User: The target is a bacterial phosphoesterase.

Target sequence: MWSSAAKTMKIAIIADTHDNLANLDRFFEAIAKREIEGLLHCGDVANIETLTYLTEHFSGEIKLACGNAEINREEFFDLAKQVKNLTVFDELGEWEIDGHRLAFIHKPDQTGELAETGRYDFIFHGHTHQPWIKQIGSVLIANPGALTGGTVAPTYTLFDSVTGRLELVRL

Starting binder sequence: MRVILPLRDGDELEAVFFVDDDGRLYVYDFKTERLTQLPSSVDVDNYPEFRGPTLEMTREEVLEAVR

The predicted pose of the binder on its target:
């Protein structure tokens, strides 16, 4: 009955988990105290077992844009048919939250062009494993970093639809 | 100046990134207590030493801005 056009929520934005279940567990523990209602994954999960694990340990809405590591894409789409709170995008994902128009895509190659369309307020990506930002007019392009970590500390991003603000958090 | 992204290490605030009305980026670093202008894109976890203008902003003004 109620329109969902202006839906308030807090979400976490992650990328490049690369099957690191230990860091996924640390991430779930970290966000448990923050009342996160949605999860946006910018790709490189990587295998279907890891995505299944994610759906079993997070009850909020999950949206995934596939990256380079999602090799057998059909199994990801098949899982989305079975899991009510999971949406899988082949390449470009979109999510509108409380009037904020979010785009997410694994590789950064097209983020500049996406910013120029005027369709989005935020554009998220992964792939480079580096948390970074670029402001183009009113559009913010951001990488949440790689949840798996490596030479750079593992990180994730929070988005609060009420304030329209991001926050980068080291795990 | 508008807050664009606080950087936290766990619960601890390490830096805050700002943007001005012209779209220029800045960082306040809690270690140095300085607000420094940045290039138009930046690695948020390893922002470069950059020769931009240094602006004055107190620690308390930054904390108020992120509240």
């Amino acid at each position: 009955m109620w329109s969902s056009a202006a839906k308030t929520m807090k979400i976490a934005i992650i990328a490049d988990t690369h099957d690191n279940l230990a860091n996924l567990d640390r991430f779930f523990e970290a966000i448990a105290k923050r009342e996160i209602e949605g999860l946006l994954h910018c790709g490189d999960v990587a295998n279907i077992e890891t995505l299944t694990y994610l759906t079993e340990h997070f009850s909020g809405e999950i949206k995934l844009a596939c990256g380079n590591a999602e090799i057998n894409r059909e199994e990801f789409f098949d899982l989305a048919k079975q899991v009510k709170n999971l949406t899988v995008f082949d390449e470009l994902g979109e999510w509108e939250i409380d009037g904020h128009r979010l785009a997410f895509i694994h590789k950064p190659d097209q983020t500049g062009e996406l910013a120029e369309t005027g369709r989005y307020d935020f554009i998220f990506h992964g792939h480079t494993h580096q948390p970074w930002i670029k402001q183009i007019g009113s559009v913010l392009i951001a990488n949440p970093g790689a949840l798996t970590g490596g030479t750079v500390a593992p990180t994730y991003t929070l988005f609060d639809s009420v304030t329209g603000r991001l926050e980068l958090v080291r795990l | 100046m508008r807050v664009i992204l606080p950087l936290r290490d766990g619960d601890e605030l390490e830096a805050v990134f700002f943007v001005d009305d012209d779209g220029r980026l800045y960082v306040y670093d809690f270690k140095t207590e300085r607000l420094t202008q940045l290039p138009s894109s930046v690695d948020v976890d390893n922002y470069p030493e950059f020769r931009g203008p240094t602006l004055e902003m107190t620690r308390e003004e930054v904390l108020e801005a992120v509240r």

Model: All structures and outcomes here are computed, with a focus on the binding interface, and none is measured.

User: Is predicted binding better after the binder swaps E14G+V42D, or not?

Model: Not. It's predicted to be far worse, and the mutant has no reliably modelled placement. In the parent, the binder's E14 forms a salt bridge with target R170, while its V42 lies against target I133 and hydrogen-bonds to it, backbone to backbone. Glycine removes the bridging charge, and aspartate brings a charge to a hydrophobic contact. Either could be responsible.

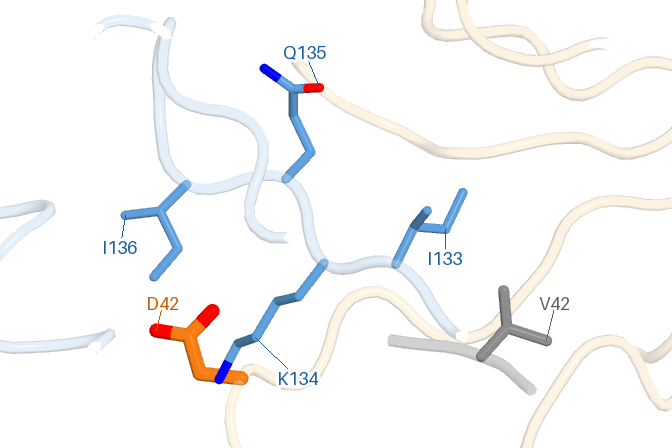
V42D, overlaid on the parent's pose near target I133, K134 and Q135, with the old side chain gray, the new one orange and target residues blue. The close-ups each come from a single predicted structure, whose polar contacts are dashed; the text goes by what most predictions agree on, which may be fewer bonds.

User: Tell me whether I4V+D45L gains or loses predicted affinity.

Model: It gains a great deal in the prediction and becomes the parent. The binder's D45 touches target P131 and forms a salt bridge with R170; leucine gives up the bridge and rests against P131 and T155, a patch that may prefer a nonpolar partner. The binder's V4 settles against target L140, which I4 only grazes, and its S40 gains a backbone hydrogen bond with target Q135. This pair can't show which swap matters more.

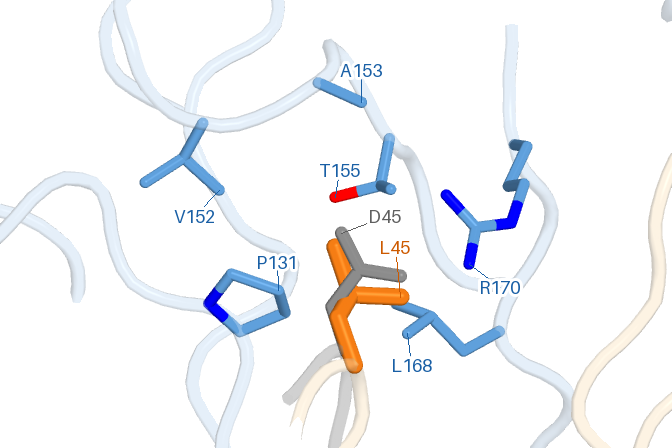
D45L beside target P131, T155, L168 and R170.

User: Is modelled binding preserved in S40K+D43T?

Model: Yes, essentially preserved in the model, and the parent stays. The binder loses the backbone hydrogen bond from S40 to target Q135 and the hydrogen bond from D43 to target Q130, and both new residues only skim the surface. Those bonds seem dispensable here, perhaps because water can replace them.

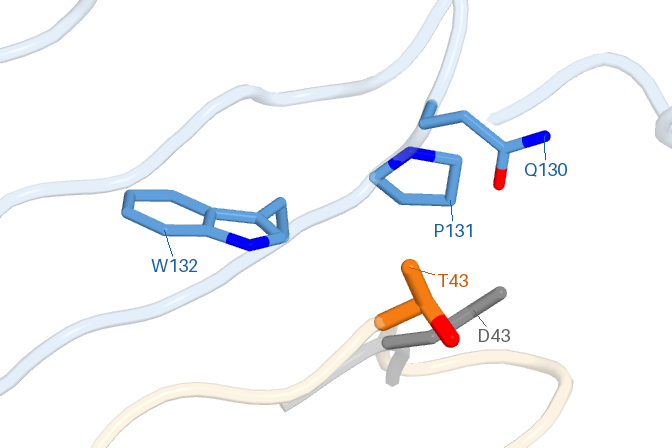
D43T beside target Q130, P131 and W132.

User: Assume L45F+A65R were introduced. Is binding predicted to drop?

Model: Yes, it's predicted to drop sharply. The binder's F45 keeps leucine's contacts with target P131 and T155 and also reaches R170, while its E14 loses close contact with R170. Binder position 65 still hydrogen-bonds through its backbone to target R165. An arginine there might repel R165, but the contacts don't establish a cause.

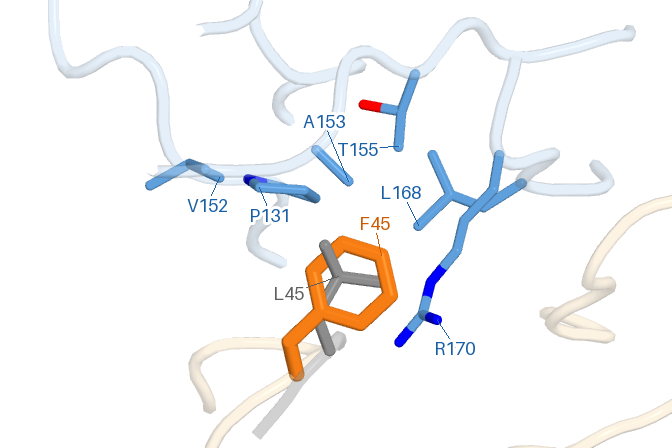
L45F beside target P131, T155, L168 and R170.

User: Going by the predictions, would you keep P6K or drop it?

Model: Keep it; predicted binding improves, making this the parent. The binder's P6 touches target E167 and has a backbone hydrogen bond with L168. Lysine retains both and adds a backbone bond with target L166, as does the binder's V4. Proline has no amide hydrogen to donate, so replacing it probably lets the binder's first strand pair more fully with the target's.

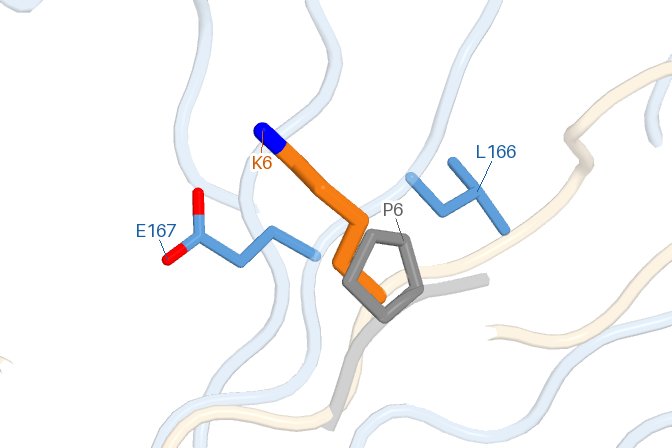
P6K beside target L166 and E167.

User: Claim: L5K+R8L and the parent are predicted to bind about equally. True or false?

Model: False; the mutant is predicted to bind far worse. The binder's L5 nestles against target L166 and L168, and lysine puts a charge among those leucines and I133. R8L removes a salt bridge with target E167 and a backbone bond with R170. The binder's K6 picks up a bridge to E167, apparently too little to compensate.

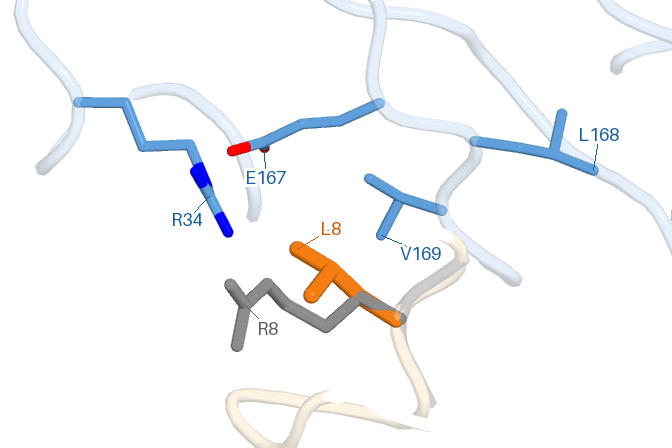
R8L beside target R34, E167, L168 and V169.

User: Is modelled binding better after F17A+G23N, or not?

Model: Not. It's much worse in the model. The binder's F17 covers target I133, which alanine can hardly reach. Its N23 gains a hydrogen bond to the backbone of target G137, where glycine makes little contact. Lost hydrophobic cover is a plausible cause, though the asparagine could contribute.

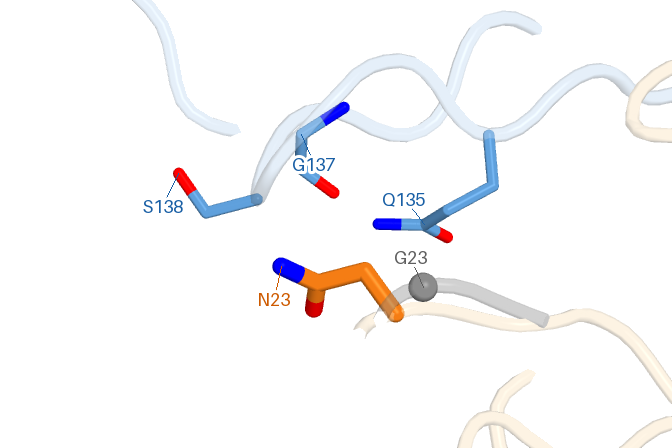
G23N beside target Q135, G137 and S138.

User: Tell me whether F17W+V66I is expected to gain or lose affinity.

Model: It's expected to lose affinity. The binder's W17 still lies against target I133, and its I66 keeps the backbone hydrogen bond to target R165. Both side chains are larger, but the unchanged contacts leave the loss unexplained.

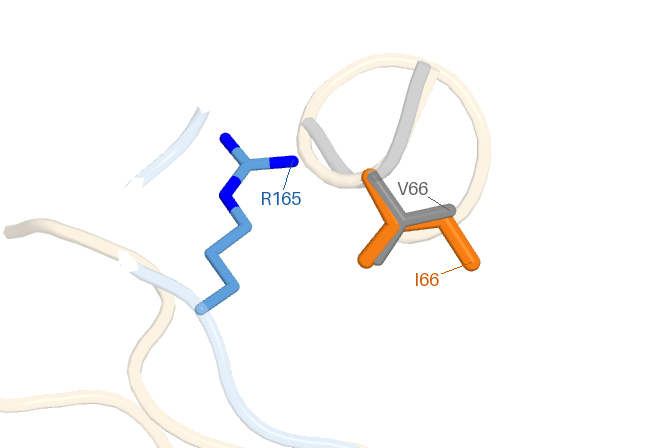
V66I beside target R165.

User: Is predicted binding preserved in F17W+V42I?

Model: No, it's predicted to be greatly reduced. Both binder residues still touch target I133, and position 42 keeps its backbone bond there, but the binder's L5 loses contact with target L168. Enlarging two side chains around I133 may crowd the interface and shift the neighboring strand.

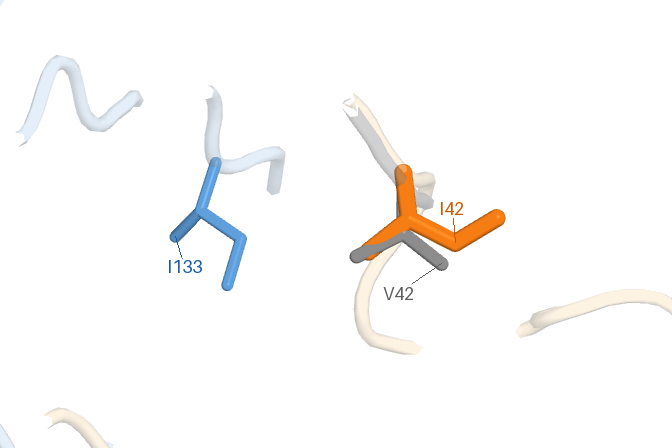
V42I beside target I133.

User: Assume V4I were introduced. Is binding predicted to drop?

Model: No, it's predicted to stay level, so the parent keeps valine. Either residue makes the backbone bond with target L166, and isoleucine's added contact with target L140 brings no evident benefit. This hints that D45L drove the earlier gain from I4V+D45L, although the parent has changed since.

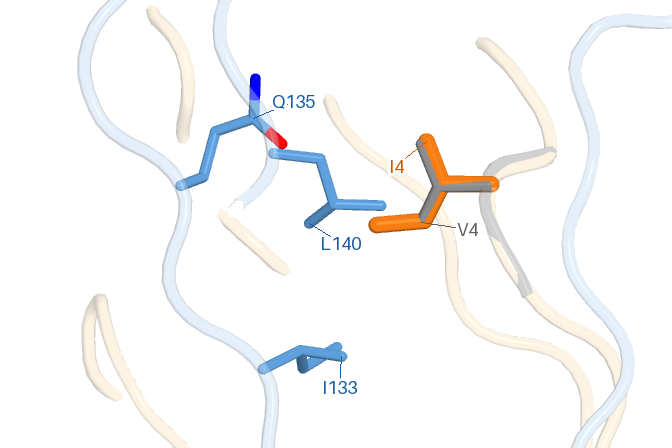
V4I beside target I133, Q135 and L140.

User: On the predictions, would you keep V44W or drop it?

Model: Drop it; predicted binding suffers badly. The binder's V44 sits among target P131, W132, I133 and L168, with a backbone hydrogen bond to P131. Tryptophan touches the same residues but loses that bond, and the binder's L45 loses contact with target L168. The ring is probably too large to let the backbone sit close.

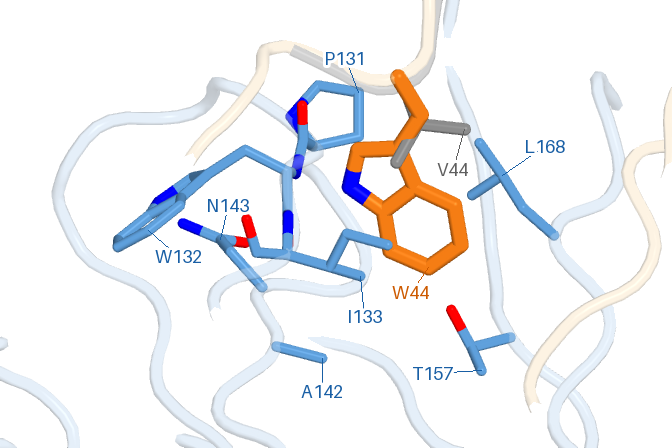
V44W among target P131, W132, I133 and L168.

User: Claim: V3I+A65K and the parent bind about equally in the model. True or false?

Model: True, about equally as modelled, and the parent stands. The binder's I3 leans on target R165 just as valine does, and its K65 keeps the backbone bond to R165. A positive charge at binder position 65 is tolerated here, which weakens simple repulsion as the explanation for L45F+A65R.

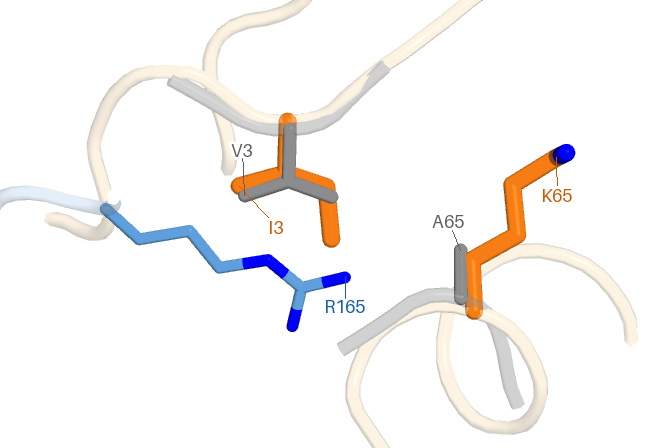
V3I and A65K beside target R165.

User: Is predicted binding better after S41G+L45F, or not?

Model: Better, yes, in the prediction, and this becomes the parent. The binder's F45 keeps leucine's contacts with target P131 and L168 and extends to T155 and R170. Its G41 largely gives up serine's contacts with target W132 and K134, while its R8 loses a backbone bond with target L168. The broad ring plausibly fills this patch well, but L45F also appears in a mutant with much poorer predicted binding, so the accompanying swap or the parent seems to matter.

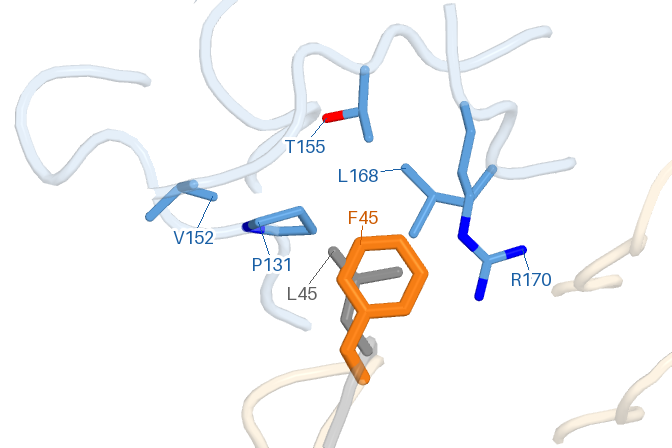
L45F beside target P131, V152, T155, L168 and R170.

User: Tell me whether G23Y+V66I gains or loses computed affinity.

Model: It loses computed affinity. The binder's Y23 reaches target G137 and S138, a loop that glycine hardly meets, and its I66 keeps the backbone bond to target R165. The extra contact doesn't explain a loss. Both swapped positions have featured in earlier setbacks, but neither is tested alone.

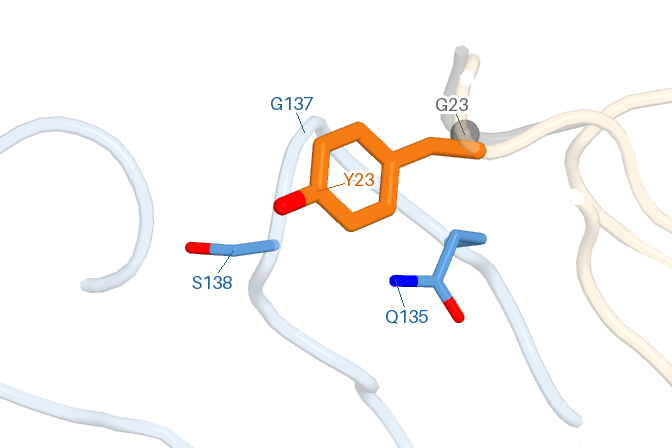
G23Y beside target Q135, G137 and S138.

User: Is modelled binding preserved in L25Y?

Model: No, it's heavily reduced in the model. The binder's L25 rests on target I133. Tyrosine spreads to target K134 and Q135 and hydrogen-bonds to the Q135 backbone. Meanwhile the binder's S40 loses its backbone bond with Q135, and its V42 loses side-chain contact with I133. The larger ring seems to win its contacts by displacing its neighbors.

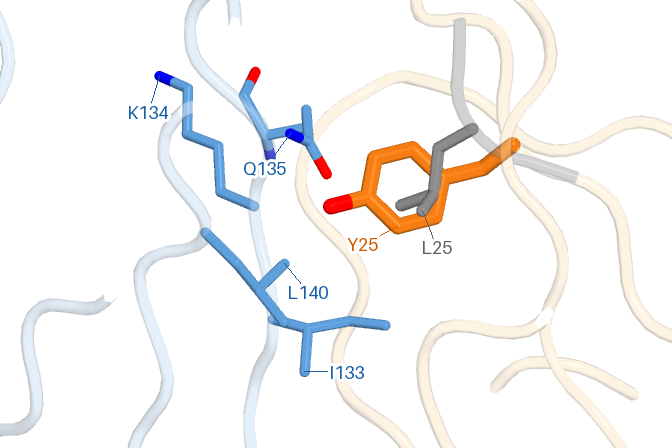
L25Y beside target I133, K134, Q135 and L140.

User: Assume F17Y+F45K were introduced. Is binding predicted to drop?

Model: Yes, a steep drop is predicted. The binder's K45 touches the same target residues as phenylalanine, P131, T155, L168 and R170, but brings a positive charge close to R170. Repulsion and poorer hydrophobic cover are likely costs. The binder's Y17 still meets target I133, and its added hydroxyl may share the blame.

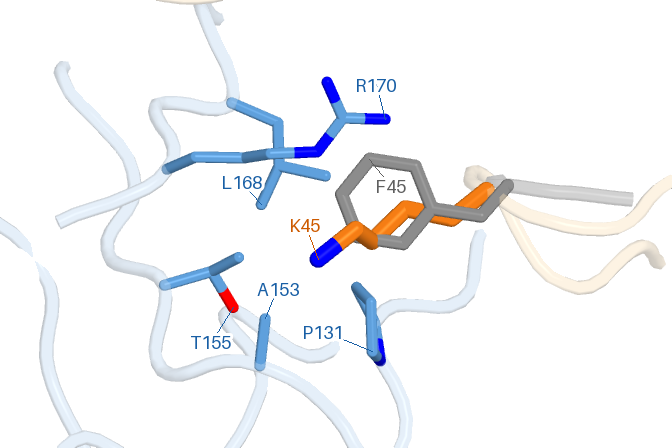
F45K beside target P131, T155, L168 and R170.

User: Judging by the model, would you keep D9T+V19T or drop it?

Model: Drop it; modelled binding suffers. The binder's T9 gains a hydrogen bond to target R170, which D9 only brushes, and its T19 touches target Q135 as valine does. Removing a negative charge near R170 or making position 19 more polar could hurt, but the contacts offer no clear answer.

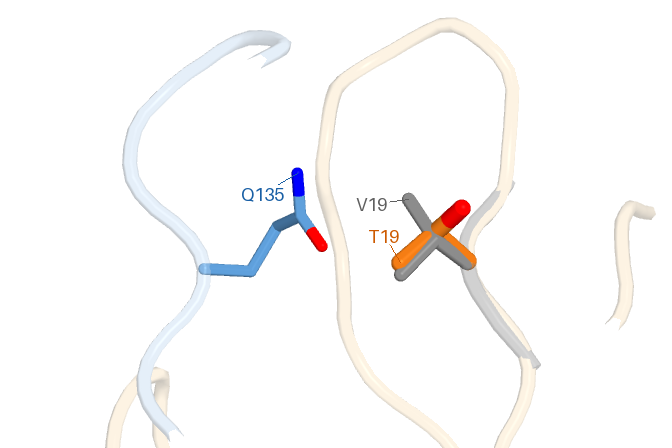
V19T beside target Q135.

User: Claim: V4I, made on the current parent, is predicted to bind about as well as that parent. True or false?

Model: False; the mutant is predicted to bind worse. As before, the binder's I4 keeps the backbone bond with target L166 and adds contact with L140, which doesn't account for the decline. A swap that is neutral in one parent can be costly in another.

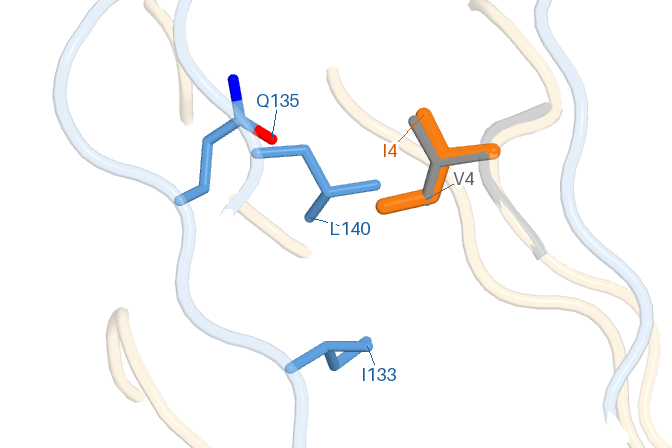
V4I beside target I133, Q135 and L140.

User: Which design is best overall?

Model: The one carrying I4V+P6K+S41G+D45F. It is predicted to bind far better than the start, with a confidently modelled interface.

Final binder sequence: MRVVLKLRDGDELEAVFFVDDDGRLYVYDFKTERLTQLPSGVDVFNYPEFRGPTLEMTREEVLEAVR

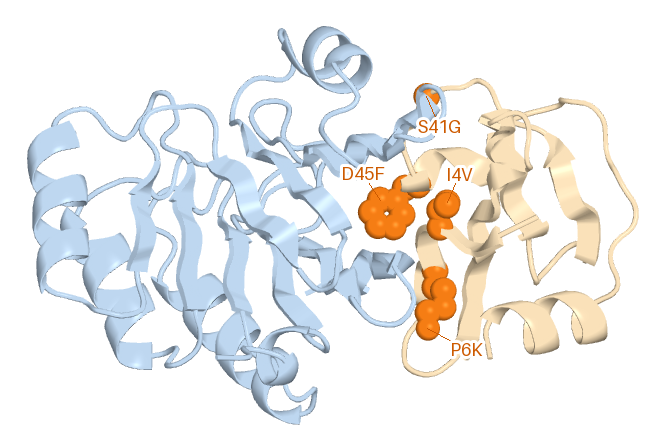
The whole final complex, with the target pale blue, the binder pale orange and side chains that differ from the start as orange spheres.

User: What does this target want from a binder?

Model: The predictions favor backbone pairing along two stretches of the target, with closely fitted hydrophobic side chains between them. Binder positions 4 and 6 pair with target L166 and L168, favoring valine at 4 and lysine over proline at 6. Binder V42 and V44 pair with target I133 and P131, and 44 appears to need a compact side chain.

The favored design covers target L166 and L168 with L5, and target I133 with F17, L25 and V42. At binder position 45, leucine or phenylalanine appears to suit the patch around target P131, T155 and L168, with phenylalanine accompanied by G41 in the best design. At the rim, binder R8 and E14 supply opposite charges to target E167 and R170.

The predictions argue against bulky rings at binder positions 25 and 44 and, less certainly because those swaps come in pairs, against charges at 5, 42 and 45 or replacing F17. Extra contacts bring no predicted benefit when they seem to displace the ones already holding the interface together.